# Engineering a nanobody against a Streptococcus acetyltransferase

Target, an acetyltransferase from Streptococcus: MTELEKMLAGHLYDASDPVLRQEREVARKQMANFNRELEPKKRSSILKEWLGQTGQDIYMEPHFVCDYGSNIYLGENFYANFNTTMLDVCEIHIGKNAMIGPNCQFLYL

Starting nanobody, numbered sequentially rather than by an antibody scheme: QVQLQESGGGLVQAGGSLRLSCAASGSDFPFSAMGWYRQAPGKQREFVAISRKLTNYYAGSVKGRFTISRDNAKNTVYLQMNSLEPEDTAVYYCNVVQRRVIYWGQGTQVTVSA

In silico complex, binder last:
């Protein structure tokens, strides 16, 4: 079992593993792209391509930060205000019609 | 429950190519990863390739020769194997990760003759 698979399956894993480092580097690039994008529809497109799952009508304000992004699963009609933090070392699932206020933190251990 | 069906294995001469397919059924939920392992007789199952949303990863022994890809509309993962060597002879298993569970296929035999 690779360290990536251990992480995805919720087992103890080595976060210094090169694949996991590469995964976090991808996330840093995607966060930078999302957080500098001024057009809301383009920001939503970045999330749709990157996150594990989204709905069609999703919206998030910058600055968004996370560990991976690809472990985040959003339902339809998701809305998040500024400065959302999602530490998605394990899967984070958010149901439909969620409205998240500013400075909200999702901390998964 | 997720069910996996591999296909595309067979006998090929060294230097040849094969394309493996693995179709997943039994769930609408996205897979967090889809990948390939292989097991030669008398050896432990070893990692070959894994596909993530934006990035694919490969074992060093197959990098540059094998390519993993997905067709999400068909819930199918592929392994394009080029420049095959006798050392690539093994049973190839696909796996998927969904909701923190790892599911395994039954395997397909790949045999590379000198």
């Amino acid at each position: 079992m690779t360290e990536l698979e251990k992480m995805l399956a919720g087992h103890l894993y080595d976060a210094s593993d090169p694949v996991l480092r590469q995964e976090r580097e991808v996330a840093r690039k995607q966060m930078a792209n999302f957080n500098r994008e001024l057009e809301p529809k383009k920001r939503s497109s970045i999330l749709k391509e990157w996150l594990g799952q989204t709905g069609q009508d999703i919206y998030m304000e910058p600055h968004f930060v996370c560990d991976y992004g690809s472990n985040i699963y959003l339902g339809e009609n998701f809305y998040a205000n500024f400065n959302t933090t999602m530490l998605d070392v394990c899967e984070i699932h958010i149901g439909k019609n969620a409205m998240i206020g500013p400075n909200c933190q999702f901390l998964y251990l | 429950q997720v069910q996996l069906q591999e296909s595309g294995g067979g006998l090929v001469q060294a230097g040849g190519s094969l394309r493996l397919s693995c179709a997943a059924s039994g769930s609408d939920f996205p897979f967090s990863a889809m990948g390939w392992y292989r097991q030669a007789p008398g050896k432990q199952r070893e990692f070959v390739a894994i596909s993530r949303k934006l990035t694919n990863y490969y074992a060093g022994s197959v990098k540059g020769r094998f390519t993993i890809s997905r067709d999400n509309a068909k819930n199918t993962v592929y392994l394009q194997m080029n420049s095959l060597e006798p050392e690539d002879t093994a049973v190839y298993y696909c796996n998927v990760v969904q909701r923190r569970v790892i599911y395994w296929g039954q395997g397909t035999q790949v045999t590379v003759s000198a």

All structures and binding changes came from a model's prediction of each variant's interface, not from measurement.

## CDR2 and the flanking loops

The first variant combined Ile50Leu and Thr55Ile in CDR2 with Arg100Glu in CDR3. Ile50 had rested on target Leu4 and Glu5, Thr55 had grazed target Glu23 and Val26, and Arg100 had lain against target Ala9. The combination was predicted to be helpful and became the parent. Leu50 kept only Leu4, Ile55 settled against target Gln22 and Val26, and Glu100 added target Cys90 and a hydrogen bond to target Tyr108. Isoleucine plausibly covered the nonpolar Val26 better, though no substitution was isolated.

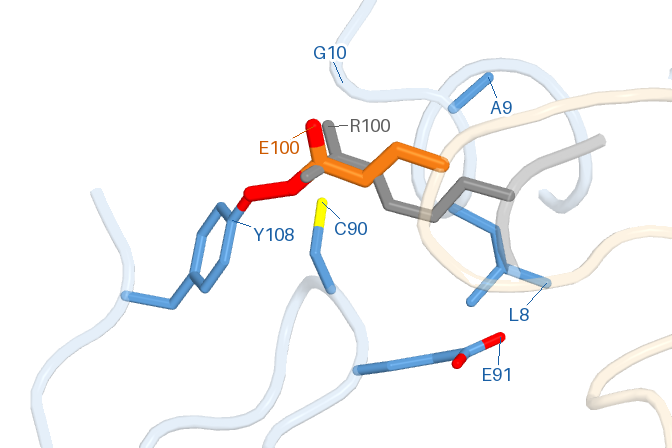
Arg100Glu near target Ala9, Cys90 and Tyr108, with the old side chain gray, the new one orange and target residues blue. Here and below, any dashes link polar atoms that lie close in one sampled model; a bond that most other predictions lack is treated as absent in the text.

Pro30Ser and Phe31Val in CDR1 came next, with Glu100Ser. Pro30 had touched target Gln53 and hydrogen-bonded through its backbone to target Tyr73, which Phe31 only brushed; Glu100 had reached target Ala9, Cys90 and Tyr108. This set was predicted to be very harmful. Ser30 lost the backbone bond, binder Phe29 left Tyr73, and Ser100 gave up Cys90 and Tyr108 while bonding to target Leu8's backbone. Losing proline's rigidity may have loosened CDR1.

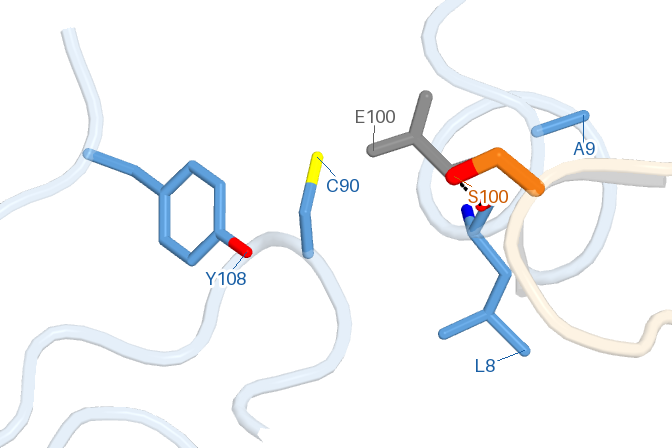
Glu100Ser with target Leu8, Ala9, Cys90 and Tyr108.

Asp28Phe was paired with Arg52Val. Asp28 had scarcely met target Gln53, whereas Arg52, in CDR2, had touched target Leu4, formed a salt bridge with target Glu23 and hydrogen-bonded to target Ser70 and Asn71. The predicted effect was strongly harmful. Phe28 found no stable partner, and Val52 merely leaned on Glu23. Valine's inability to replace arginine's polar bonds was a likely cause.

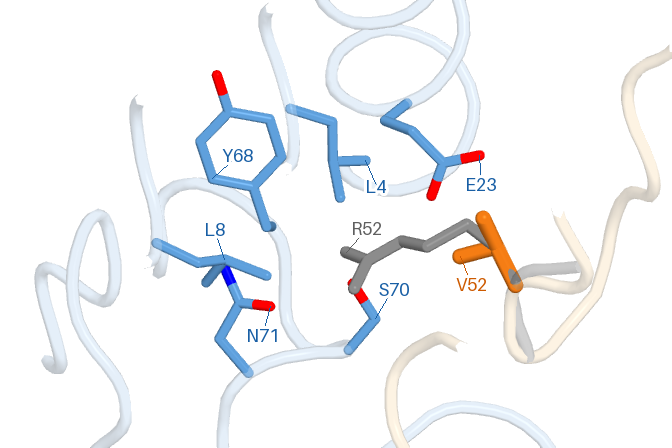
Arg52Val with target Leu4, Glu23, Ser70 and Asn71.

Another variant carried Ile55Thr, Arg99Asn and Glu100Gly. On the target, Ile55 had covered Gln22 and Val26, Arg99 had met His93 and made a backbone bond to Glu91, and Glu100 had spanned Ala9, Cys90 and Tyr108. These substitutions were predicted to be harmful. Asn99 kept the backbone bond and hydrogen-bonded to His93, but Thr55 and Gly100 made only glancing contact, suggesting that lost packing was the cost.

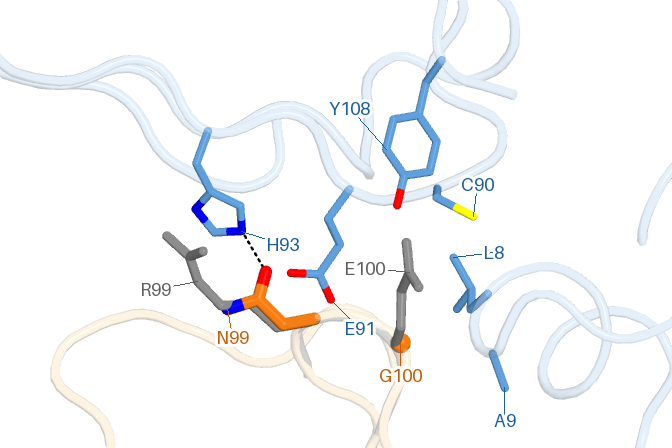
Glu100Gly and Arg99Asn with target Cys90, Glu91, His93 and Tyr108.

## Target Glu91 and the helix around Glu23

Ser32Pro and Gln98Arg altered CDR1 and CDR3. Ser32 had hydrogen-bonded to target Glu91 and, through its backbone, to target Tyr73; Gln98 had hardly reached Glu91. Predicted to be helpful, this pair was carried forward. Pro32 nestled against target Leu8 and Glu91, and Arg98 formed a salt bridge with Glu91. Charge pairing, a stiffer CDR1 or both could explain the gain.

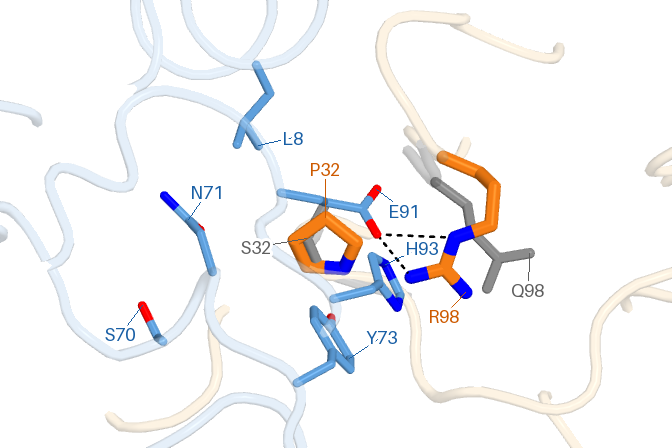
Ser32Pro and Gln98Arg with target Leu8, Tyr73 and Glu91.

The new parent received Arg52Thr, Ile55Val and Asn95Phe. Arg52 had linked target Glu23, Ser70 and Asn71, Ile55 had covered target Gln22 and Val26, and Asn95 in CDR3 had hydrogen-bonded to target Glu5. The result was predicted to be harmful. Thr52 hydrogen-bonded to Glu23 but lost the salt bridge and the bonds to Ser70 and Asn71. Val55 made little contact, and Phe95 touched Glu5 without bonding. Shorter reach and lost polar bonds probably both contributed.

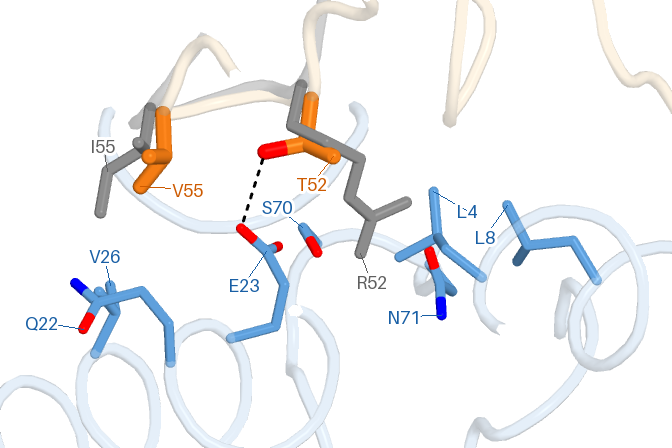
Arg52Thr and Ile55Val with target Gln22, Glu23, Val26, Ser70 and Asn71.

Lys53Val, Tyr57Glu and Arg98Ala followed. Lys53 had touched target Trp50 and Ser70 and bonded to target Leu51's backbone, Tyr57 had met target Val19 and bonded to target Glu23, and Arg98 had paired with target Glu91. Together they were predicted to be very harmful. All those bonds disappeared, leaving Val53 on Ser70 and Glu57 on target Thr2 and Val19. A more negative binder may also have suited these glutamates poorly.

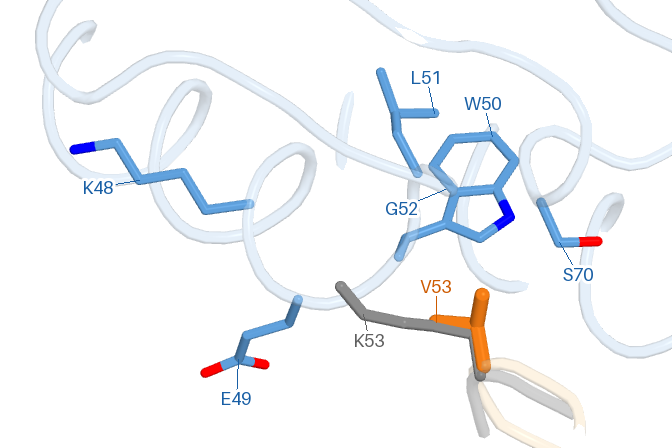
Lys53Val with target Trp50, Leu51 and Ser70.

Pro32Ser, Arg99Leu and Glu100Gly were then combined. On the target, Pro32 had contacted Leu8 and Glu91, Arg99 had met Glu91 and His93, and Glu100 had reached Ala9, Cys90 and Tyr108. This variant was strongly harmful in the prediction. Ser32 bonded to target Asn71 and Tyr73, Leu99 retained only the backbone bond to Glu91, and Gly100 was nearly out of contact. The new hydrogen bonds apparently did not repay the lost packing and rigidity.

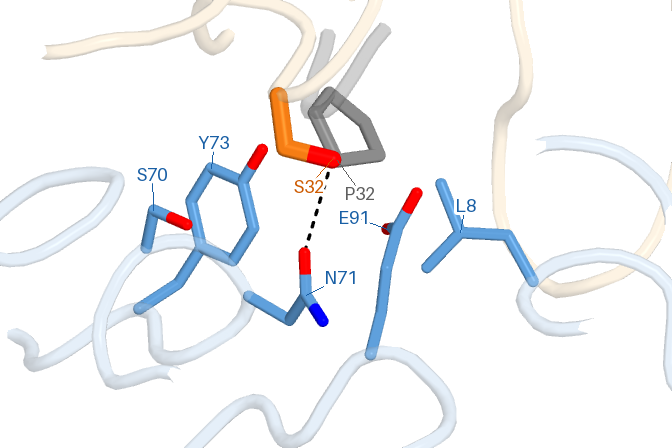
Pro32Ser with target Leu8, Asn71, Tyr73 and Glu91.

## The target strands at Tyr73 and His93

Pro30Phe accompanied Arg52Val. Pro30 had engaged target Gln53 and Tyr73, and Arg52 had bonded to target Glu23, Ser70 and Asn71. The pair was predicted to be very harmful. Phe30 lay on target Gly52 and Gln53 without the backbone bond to Tyr73, and Val52 again made no polar bonds. The repetition pointed toward a need for Arg52, although it was never changed alone.

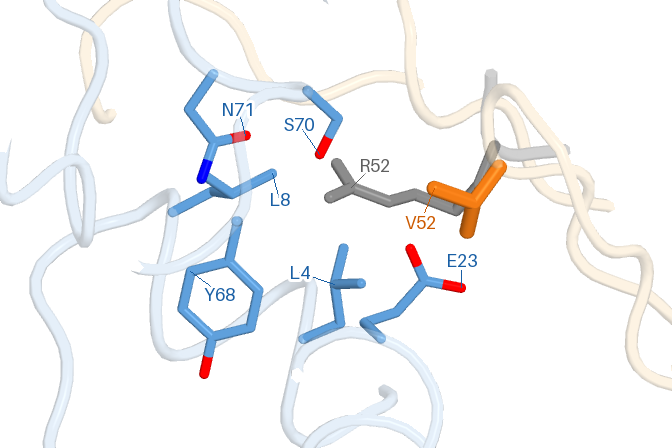
Arg52Val beside target Leu4, Glu23, Ser70 and Asn71.

The next variant held Phe29Leu, Arg99Leu and Glu100Arg. Phe29 had rested on target Tyr73, Arg99 had engaged target Glu91 and His93, and Glu100 had met target Ala9, Cys90 and Tyr108. The set was predicted to be helpful, and the variant became the parent. Both leucines preserved their predecessors' contacts, Arg100 kept Ala9 and Cys90 but not Tyr108, and binder Arg98 gained a hydrogen bond to Tyr73. That bond may have helped, but the contacts did not fully explain the gain. Position 100 seemed to accept either charge.

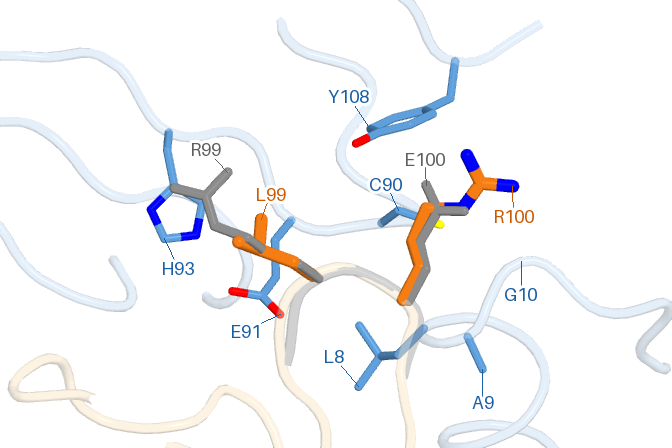
Glu100Arg and Arg99Leu with target Ala9, Cys90, Glu91, His93 and Tyr108.

Arg98Tyr and Leu99Lys changed neighbors in CDR3. Arg98 had bridged target Tyr73 and Glu91, while Leu99's side chain had lain on target His93. A strongly harmful effect was predicted. Tyr98 only skimmed Glu91, Lys99 kept the backbone bond to Glu91 but left His93, and binder Leu29 slipped off Tyr73. The missing salt bridge was a likely contributor.

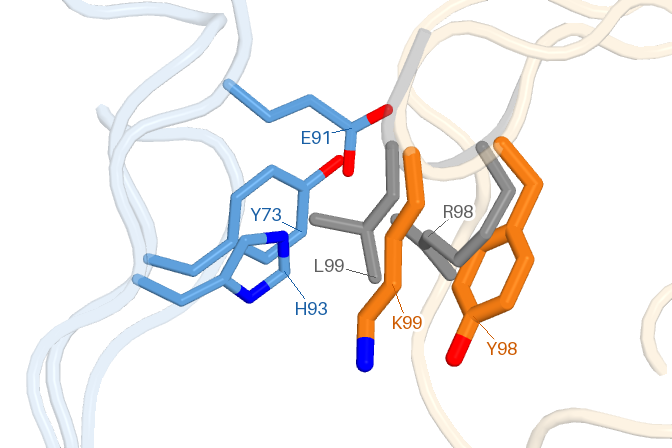
Leu99Lys and Arg98Tyr with target Tyr73, Glu91 and His93.

## The target's N-terminal helix

Pro32Phe, Arg52Ser and Asn95Trp were made together. Pro32 had touched target Leu8 and Glu91, Arg52 had met target Leu4 alongside its polar partners, and Asn95 had bonded to target Glu5. They were predicted to be very harmful. The nanobody could not be placed reliably on the target, so no contacts could explain the result; crowding by the aromatic rings was only a possibility.

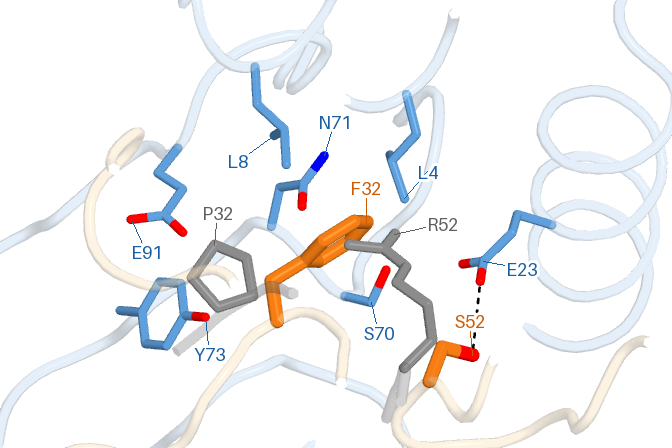
Pro32Phe and Arg52Ser with target Leu4, Leu8, Glu23 and Glu91.

Ile55Arg, Val97Phe and Leu99Asn replaced aliphatic side chains. Ile55 had sat on target Gln22 and Val26, Val97 on target Leu8, and Leu99 on target His93. The predicted outcome was severely harmful. Arg55 bonded to Gln22 but left Val26, Asn99 bonded to His93, and Phe97 spread onto target Glu5. The binder's framework Tyr37 lost target Met1 and Thr2. Reduced nonpolar packing, or crowding by Phe97, may have been responsible.

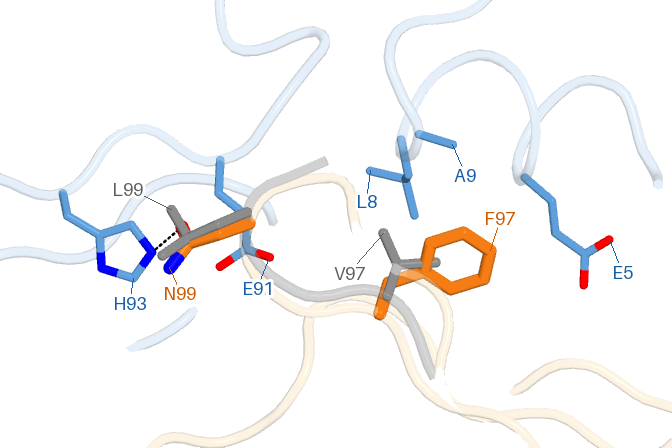
Val97Phe and Leu99Asn with target Glu5, Leu8, Glu91 and His93.

Tyr57Leu came with Asn95Ser. Tyr57 had lain along target Val19, Gln22 and Glu23, hydrogen-bonding to the glutamate, and Asn95 had bonded to target Glu5. This pair was predicted to be very harmful. Ser95 kept its bond, but Leu57 reached only Val19, and binder Arg52 lost packing against Glu23. Removing tyrosine's ring and hydroxyl therefore seemed the likelier cause.

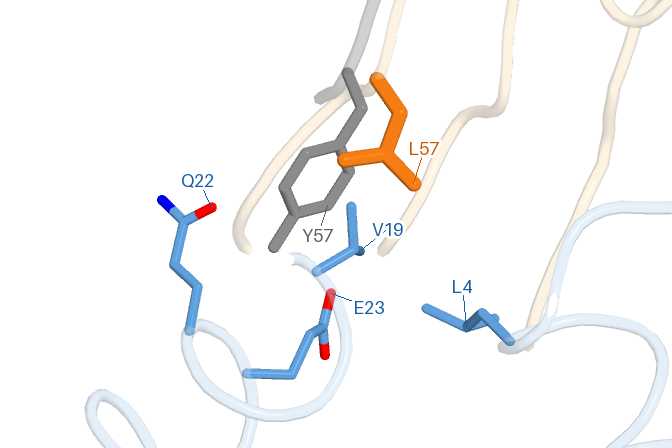
Tyr57Leu with target Val19, Gln22 and Glu23.

## The target loops at Asn71 and Glu91

Arg52Gly, Arg98Leu and Leu99Ser formed another variant. Arg52 had bonded to target Glu23, Ser70 and Asn71, Arg98 to target Tyr73 and Glu91, and Leu99's backbone to Glu91. The prediction marked them as strongly harmful. Gly52 had no lasting contact, while Leu98 and Ser99 only brushed the surface. Losing the salt bridges probably mattered most.

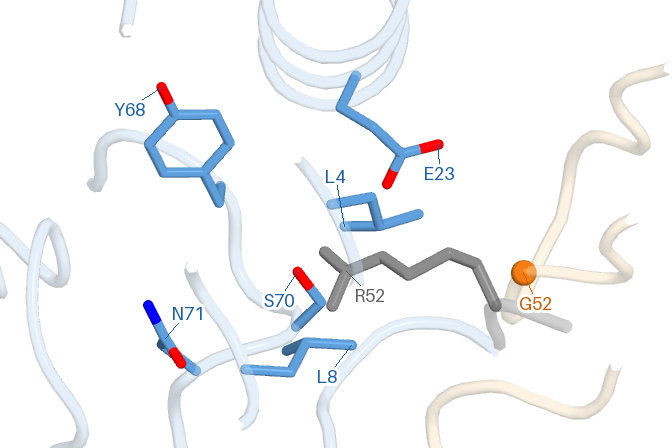
Arg52Gly with target Leu4, Glu23, Ser70 and Asn71.

Pro30Trp and Pro32Tyr were joined by Arg100Met. On the target, Pro30 had engaged Gln53 and Tyr73, Pro32 had touched Leu8 and Glu91, and Arg100 had covered Ala9 and Cys90. These were predicted to be very harmful. Met100 kept the same partners and both new rings lay against Tyr73, but Tyr32 left Leu8, and binder Leu29 and Arg98 lost Tyr73. The bulky rings may have displaced them.

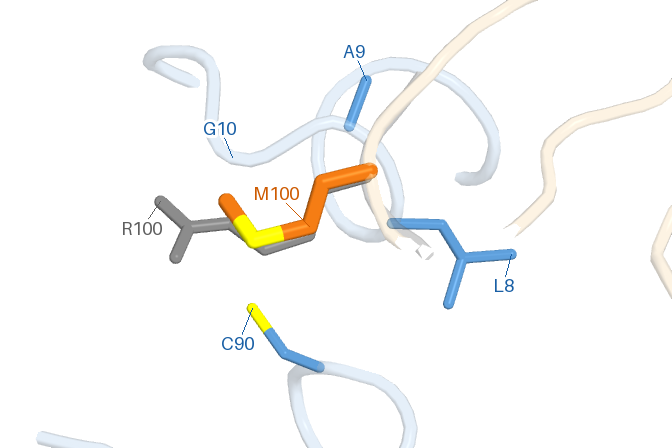
Arg100Met with target Ala9 and Cys90.

## The whole interface

The best design was the tenth variant, predicted to bind far better than the start. It carried Phe29Leu, Ser32Pro, Ile50Leu, Thr55Ile, Gln98Arg and Arg99Leu, with position 100 restored to arginine.

Final nanobody: QVQLQESGGGLVQAGGSLRLSCAASGSDLPFPAMGWYRQAPGKQREFVALSRKLINYYAGSVKGRFTISRDNAKNTVYLQMNSLEPEDTAVYYCNVVRLRVIYWGQGTQVTVSA

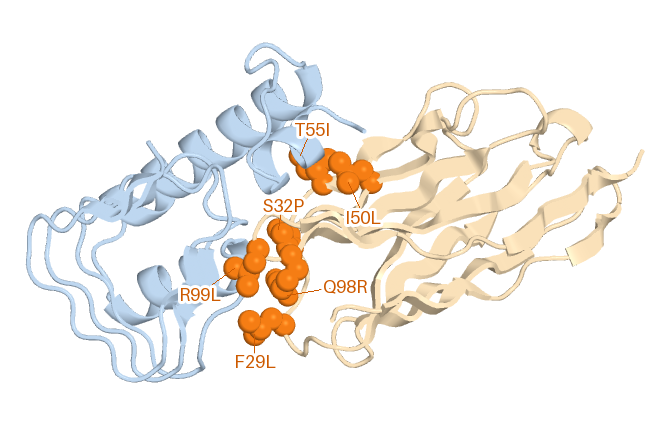
The final complex, with the target pale blue, the binder pale orange and side chains differing from the start as orange spheres.

Because substitutions always came in groups, preferences at single positions remained inferences. The predictions favored binder arginines at 52 and 98, paired with target Glu23 and Glu91, and Tyr57 as a further partner for Glu23. They also favored keeping binder Lys53 at the backbone of target Leu51, and hydrogen-bond donors at binder positions 37 and 95 facing target Glu5.

Around these bonds, the favored binder had prolines at 30 and 32, isoleucine at 55 over target Val26, and aliphatic residues at 29, 50, 97 and 99. A long side chain of either charge served at 100, against target Ala9 and Cys90. The predictions disfavored variants that removed either salt bridge, replaced Tyr57, shortened residues 55 or 100, or put aromatic bulk at 30, 32, 95 or 97.